# Fitting a minibinder to a polyketide cyclase

The binder in this study covered a patch on a polyketide cyclase from Microbacteriaceae, made up of one face of a helix and the loops beside it. The helix displayed greasy side chains next to charged and polar ones, while the loops added asparagine, alanine and glycine.

Target sequence: MASAKALIVIRKPVSEVFEYTASAENGPAFIPNLNENTNITPEKAGVDQTFDWRFNMAGADLRGKAEGIAFDVDKKVTLRLTGDVNATWDYTFEDLGDGTTRITTEILYEIEPTVLQKVVNAALLDRINQNTIEQMFDNLKLILESDD

Starting minibinder, 71 residues: HLSPKEQALAILTRIFERVERRKAANPGDPEIGAALDAMLDRAINAFNRFVQDPGNEDDFRELLEIEERLQ

Folding the sequences together gives this model.
Amino acid sequence: MASAKALIVIRKPVSEVFEYTASAENGPAFIPNLNENTNITPEKAGVDQTFDWRFNMAGADLRGKAEGIAFDVDKKVTLRLTGDVNATWDYTFEDLGDGTTRITTEILYEIEPTVLQKVVNAALLDRINQNTIEQMFDNLKLILESDD
Amino acid sequence: HLSPKEQALAILTRIFERVERRKAANPGDPEIGAALDAMLDRAINAFNRFVQDPGNEDDFRELLEIEERLQ
Repeated sequence: MASAKALIVIRKPVSEVFEYTASAENGPAFIPNLNENTNITPEKAGVDQTFDWRFNMAGADLRGKAEGIAFDVDKKVTLRLTGDVNATWDYTFEDLGDGTTRITTEILYEIEPTVLQKVVNAALLDRINQNTIEQMFDNLKLILESDD
Repeated sequence: HLSPKEQALAILTRIFERVERRKAANPGDPEIGAALDAMLDRAINAFNRFVQDPGNEDDFRELLEIEERLQ
């Protein structure tokens, strides 16, 4: 069991940050190496929404399913991931009261030993995944704070 | 024979090991630790771009340059 976690402050209202982040269609735009989310059903995010994901981890093409297991508007989204990676992916949102939002993520994950252990140092893999999550939040901030 | 992605991962693995060795040799120096972490972040970013687009030789070259700097 490994973990990655990060937080960032985004200068946008919590409803805007929540809506963008919680939409599975947007994942590939801000999550590095997430190649696609497909078969998203039902269309609206929420508990019991499911989709298929495809992700490149340390050069390996990994696949699986996601399921919404918690959805508290403007507060929390939690996904359970299964497949080549088994994980709980959590986002929490805090309205800071001045048109800004703190978003925190924590991902608890387990990768099948035979998939990556022979090729990738486990500590390096954890470092790559932590870098990815930090880059994800940098991307999210850039996207959301862009002027139209 | 290693594929291009496997070659890139091998280079990144050597970079990681060298960063960790130098950090261990300088345990009380936060400036050295921060500089090494920044170099590792650059290498991971180049690696991630390369595996998404292996035709980009600039990303592979950056990995090699970072490895050389960490001799």

Two binder helices met this surface. On the first, L12 and F16 lay around the target's L124. The second ran along the target's R127, I128 and N131 toward the loops carrying N33 and G59.

All structures and binding effects described here were computed, not measured. Each step made two mutations in the parent, the best binder up to that point, and was judged against it.

## 1. I44→Y and Q52→W

Together, I44→Y and Q52→W were predicted to weaken binding sharply. In the parent, I44 rested against the target's R127, I128 and N131, and Q52 hydrogen-bonded to target residues N33 and N35. The variant could not be placed reliably, so crowding by the two large rings is only a possible explanation.

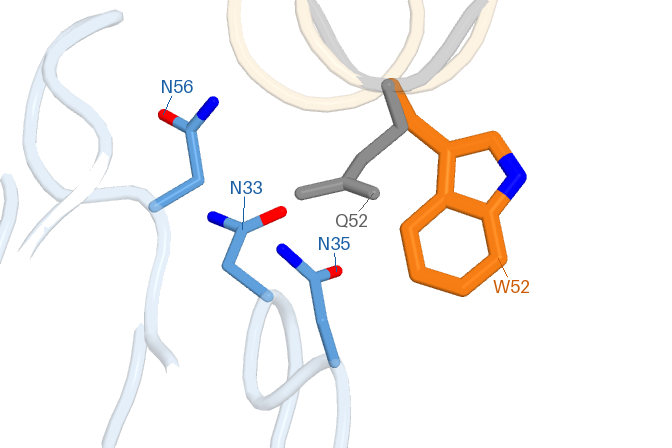
Q52→W overlaid on the parent's pose near target N33, N35 and N56, with the old side chain gray, the new one orange and target residues blue. Here and below, any dashes link polar atoms that lie close in one sampled model; only those that persist from model to model count as bonds in the text.

## 2. L12→F and V51→L

Predicted binding fell steeply with L12→F and V51→L. Phenylalanine kept leucine's contacts with target L124 and I128, and L51 reached target A58 as well as G59. The binder's Q52, however, lost its hydrogen bond to target N35. The added bulk may have shifted the helices.

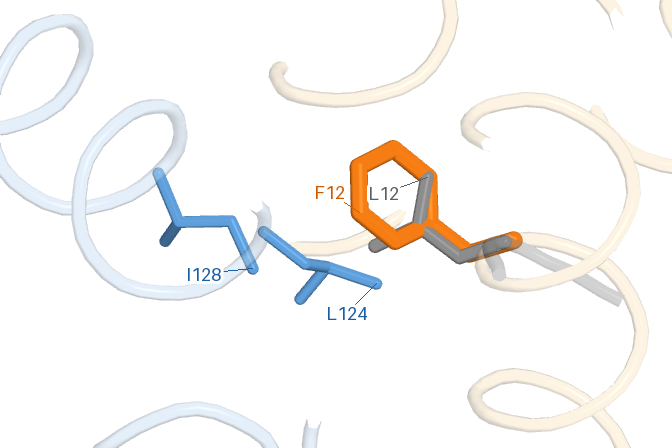
L12→F beside the target's L124 and I128.

## 3. L40→P and N45→S

L40→P with N45→S was expected to weaken binding greatly. L40 had leaned on target R127 and N45 had hydrogen-bonded to target N131, but their replacements only grazed those partners. The binder's D41 also lost its bond to N131. Serine was probably too short, and proline tends to distort a helix.

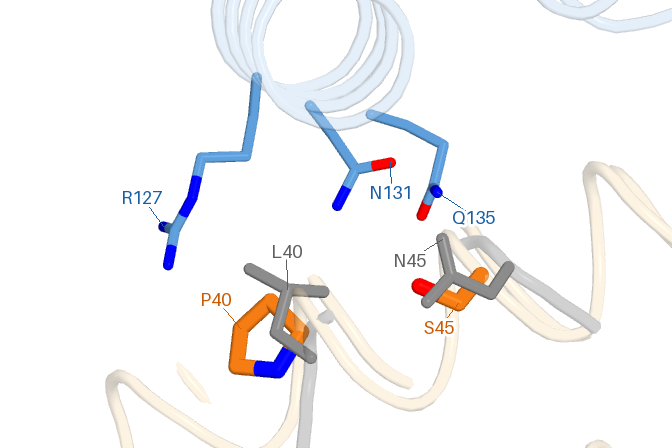
N45→S and L40→P with target R127, N131 and Q135.

## 4. I44→N and N48→D

With I44→N and N48→D, modelled binding was far weaker, and no dependable pose emerged. The first mutation put a polar amide where isoleucine had covered target I128. The second replaced a hydrogen-bonding partner of target N33 with a charged group that is costly to strip of water. Either could have been responsible.

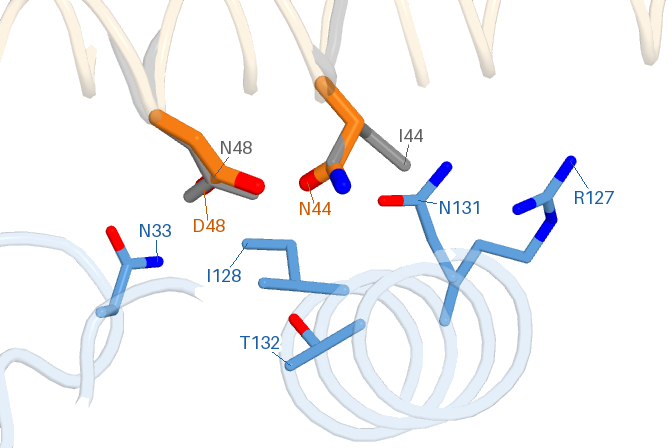
I44→N and N48→D overlaid on the parent's pose, among target N33, R127, I128 and N131.

## 5. N48→R and Q52→G

N48→R and Q52→G were predicted to strengthen binding, and this variant became the parent. N48 had engaged only target N33. Arginine made a backbone hydrogen bond with that residue, lay against target P32 and Q135, and hydrogen-bonded to target N131 and Q135. Its length and multiple donors apparently let it bridge loop and helix.

G52 gave up glutamine's bond to target N35 but held N33 through a backbone hydrogen bond. Elsewhere, the binder's K5, F47 and V51 gained contact with target G59, I128 and N56 respectively, while its D41 lost the bond to N131. Because the mutations arrived together, neither can take sole credit.

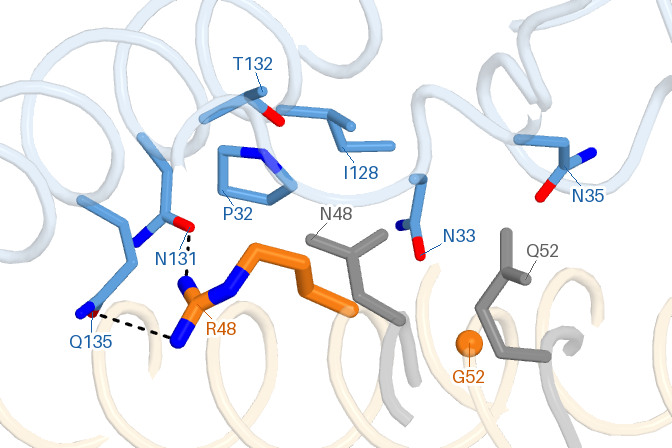
N48→R and Q52→G with target residues including P32, N33, N35, N131 and Q135.

## 6. K5→R and L9→Y

The pair K5→R and L9→Y weakened predicted binding substantially. Arginine touched target G59 as lysine had. L9 had only skimmed the surface, whereas tyrosine met target A58, V119, L124 and I128 and hydrogen-bonded to the V119 backbone. These richer contacts do not explain the loss.

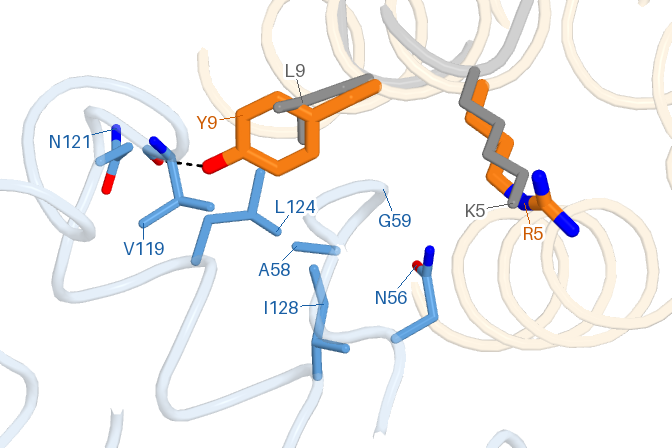
L9→Y and K5→R near target A58, G59, V119, L124 and I128.

## 7. L9→F and L40→G

Combining L9→F with L40→G was predicted to weaken binding severely, and left the binder's position uncertain. Glycine removed the side chain that had supported target R127 and may have loosened the second helix. Phenylalanine added a ring where L9 had lightly brushed target A58 and V120, possibly more bulk than that spot suited.

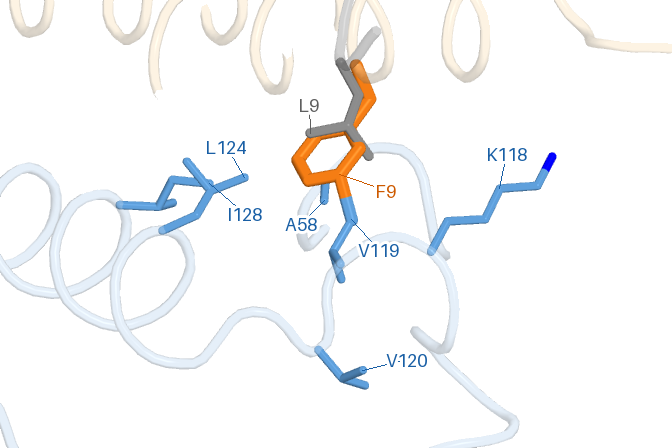
L9→F among target A58, K118, V119, V120, L124 and I128.

## 8. E6→W and R48→L

Computed binding weakened after E6→W and R48→L. Position 6 traded contact with target K118 for G59, A60 and V119. L48 touched target N131 and T132 but could not reproduce arginine's hydrogen bonds, and the binder's F47 came off target I128. The new greasy contacts seemingly did not repay those losses.

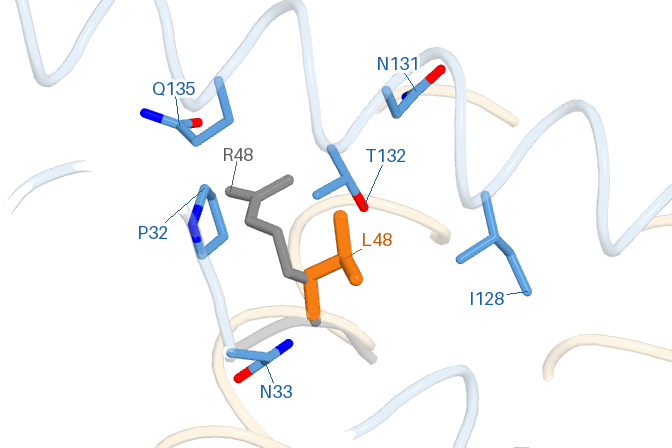
R48→L facing target P32, N33, N131, T132 and Q135.

## 9. R48→A and V51→L

R48→A and V51→L brought a large drop in predicted binding. Alanine hardly reached target N33, and arginine's network vanished. L51 exchanged target N56 for A58 while staying on G59, and the binder's K5, F47 and G52 each lost an interaction. Both mutations were suspects, since V51→L had also featured in the loss at step 2.

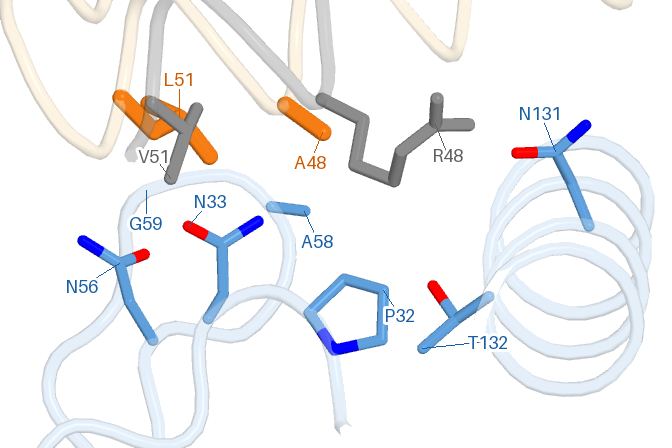
R48→A and V51→L with target P32, N33, N56, A58, G59 and N131.

## 10. L2→V and F16→N

L2→V plus F16→N was expected to weaken binding. L2 had little to lose, just a faint contact with target K118. F16 had spread across target N121, A123 and L124, and asparagine retained only L124. Reduced cover of that largely nonpolar patch seems the likelier cause.

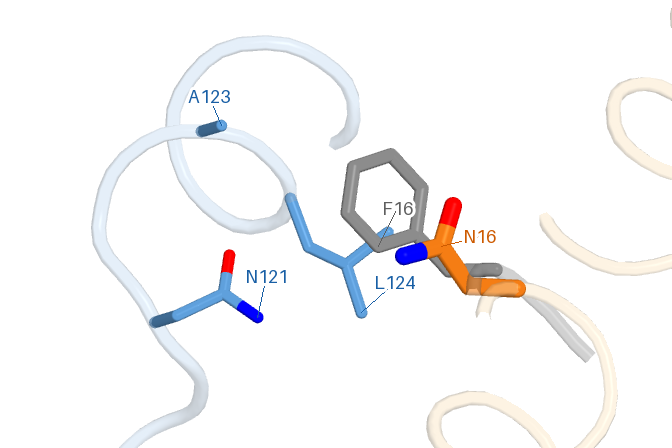
F16→N against target N121, A123 and L124.

## 11. D37→N and L40→M

Modelled binding was weaker with D37→N and L40→M. Asparagine made a backbone hydrogen bond with target R127, which D37 had scarcely touched, and methionine kept leucine's contact there. But a negative charge was gone, and the binder's K23 now sat near R127, suggesting repulsion. The binder's K5, F47 and R48 also each lost an interaction.

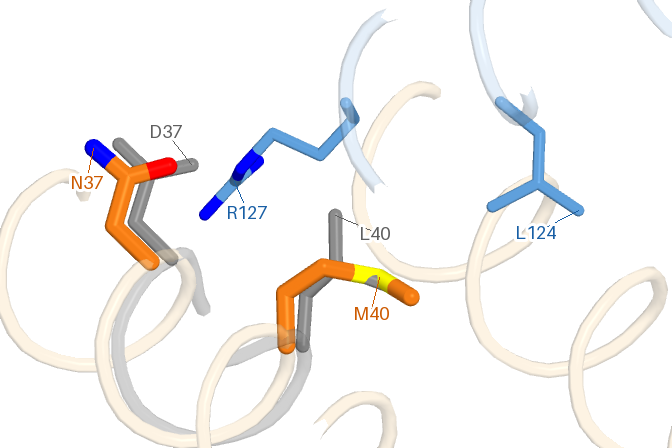
L40→M and D37→N next to target L124 and R127.

## 12. D37→E and I44→L

D37→E and I44→L strengthened predicted binding, and both were carried into the new parent. Glutamate, one carbon longer than aspartate, turned a marginal contact with target R127 into a salt bridge. Leucine kept isoleucine's contacts with target R127, I128 and N131, and the binder's T13 settled onto target L124. Better reach and a subtly different fit may both have helped, but they were not tested separately.

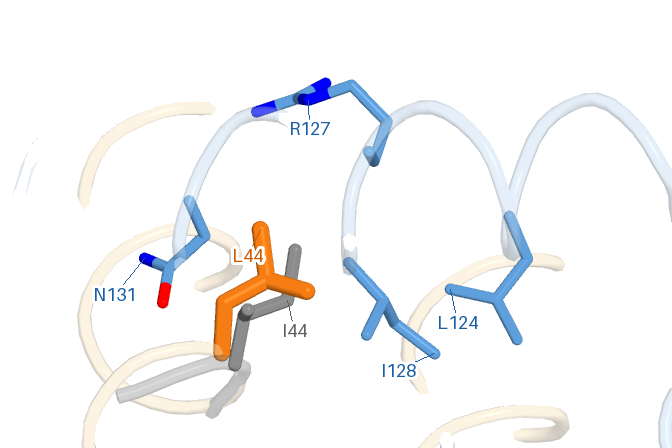
I44→L amid target L124, R127, I128 and N131.

## 13. F16→N and R48→K

F16→N and R48→K were predicted to weaken binding markedly, with no trustworthy pose to inspect. The ring covering target N121, A123 and L124 was removed, as in step 10. Lysine preserved the charge at position 48, but its single amino group may have been unable to bridge target N131 and Q135 as arginine did.

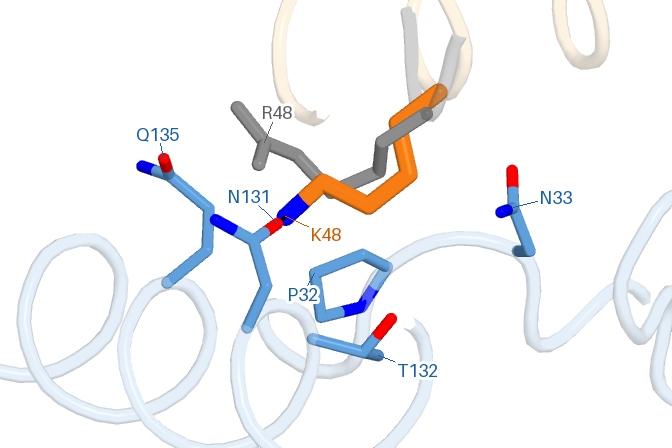
R48→K near target P32, N33, N131, T132 and Q135.

## 14. L44→Y and R48→L

Much weaker binding was computed for L44→Y with R48→L. No reliable arrangement was found, so the parent's contacts offered the only clues. Tyrosine may have been too large for leucine's seat on target R127, I128 and N131, while L48 lacked the polar tip that had bonded to N131 and Q135.

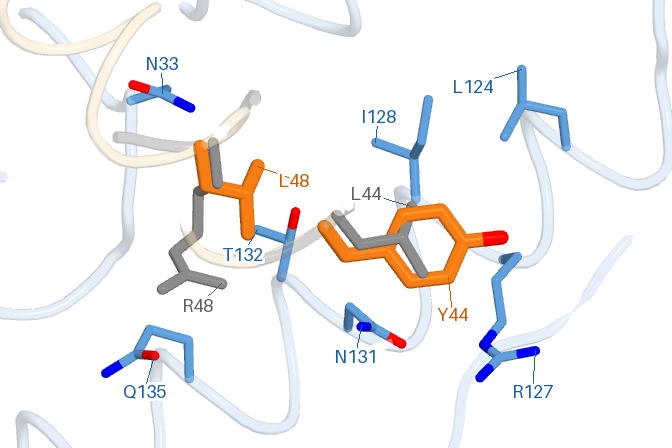
L44→Y and R48→L with target N33, R127, I128, N131 and Q135.

## 15. F16→M and E37→I

Introducing F16→M and E37→I weakened predicted binding by a wide margin, and the binder's placement became doubtful. Isoleucine could not replace glutamate's salt bridge to target R127. Flexible methionine may also have covered target N121, A123 and L124 less well than a flat ring.

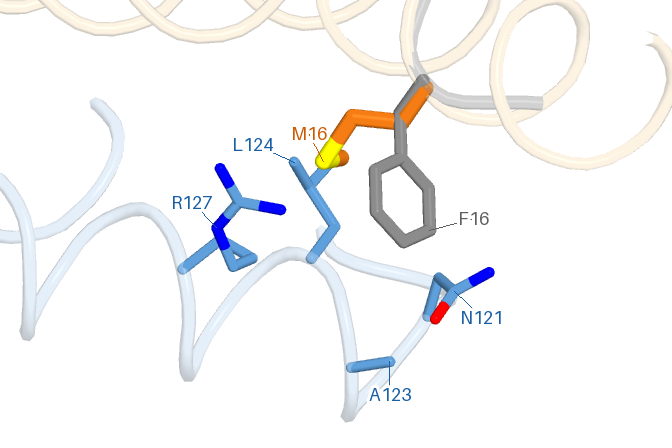
F16→M overlaid on the parent's pose beside target N121, A123, L124 and R127.

## 16. K5→A and V51→I

K5→A and V51→I left predicted binding about the same, so the parent was retained. Alanine largely withdrew from target G59, isoleucine kept valine's contact with target N56, and the binder's T13 slipped off target L124. Unless the effects cancelled, the lysine contributed little.

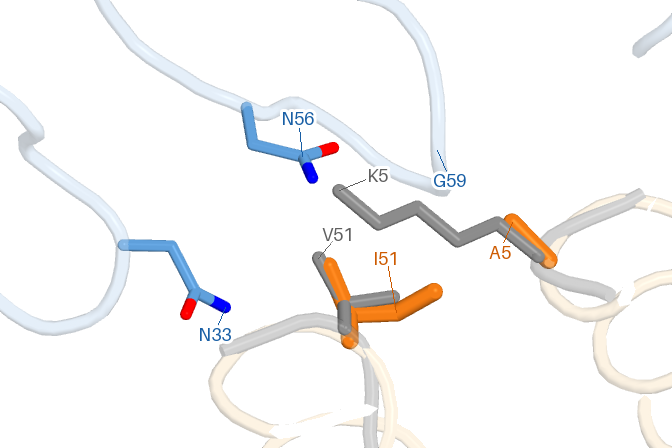
V51→I and K5→A with target N33, N56 and G59.

## 17. F16→Y and V51→I

No appreciable change in binding was predicted for F16→Y with V51→I, and neither was kept. Tyrosine covered target N121, A123 and L124 just as phenylalanine had, suggesting that either ring fitted. I51 touched target N33 in addition to N56, and the binder's E6 formed a salt bridge with target K118, without any net benefit.

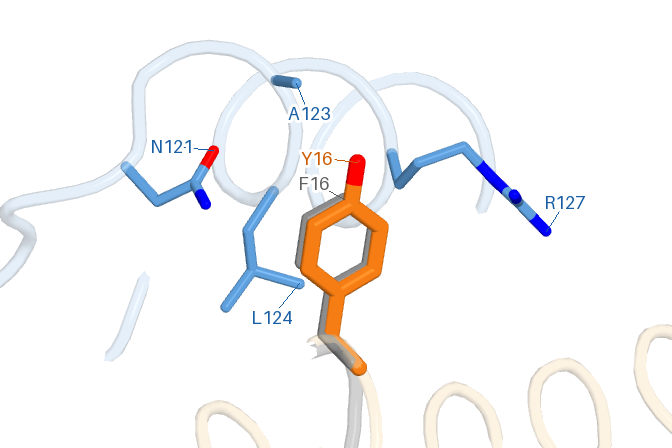
F16→Y beside target N121, A123, L124 and R127.

## 18. E37→I and L44→F

E37→I and L44→F were predicted to weaken binding heavily. Phenylalanine added target L124 to leucine's contacts, but target R127 lost both its salt bridge to position 37 and its contact with the binder's L40. The missing charge, displacement by the larger ring, or both could account for the result.

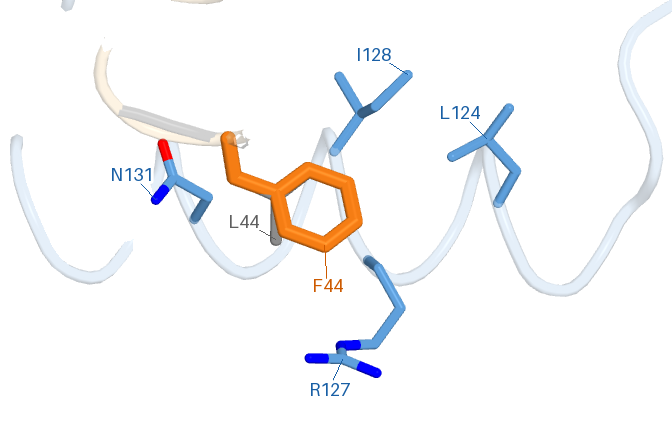
L44→F among target L124, R127, I128 and N131.

## The best design

The parent from step 12 finished best, carrying D37→E, I44→L, N48→R and Q52→G. It was predicted to bind far more strongly than the starting design, with a confidently modelled interface.

Final sequence: HLSPKEQALAILTRIFERVERRKAANPGDPEIGAALEAMLDRALNAFRRFVGDPGNEDDFRELLEIEERLQ

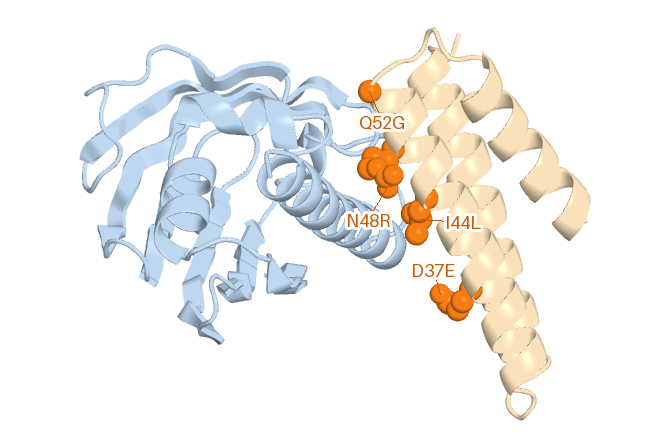
The whole final complex, with the target pale blue, the binder pale orange and the side chains that differ from the start as orange spheres.

## What this target wants from a binder

These preferences are inferences from paired mutations. Along the target's L124 and I128, the predictions favored hydrophobic cover from the binder's L12, F16, L44 and F47. Position 16 suited an aromatic ring, either phenylalanine or tyrosine, while position 44 suited a medium aliphatic side chain.

Around the target's R127, they favored two acids, the binder's E37 and D41, with L40 lying alongside. Between the target's N33 loop and its N131 and Q135, they favored a long hydrogen-bond donor, the binder's R48, accompanied by G52 and supported by N45. Binder position 51 accepted valine or isoleucine, and position 5 appeared to tolerate alanine.

Predicted binding was weaker in every variant that put a ring at binder position 9, 12 or 44, put leucine at 51, removed the acid at 37 or the ring at 16, or replaced L40 or R48. Those are the changes to avoid, even where a bigger side chain touches more of the target.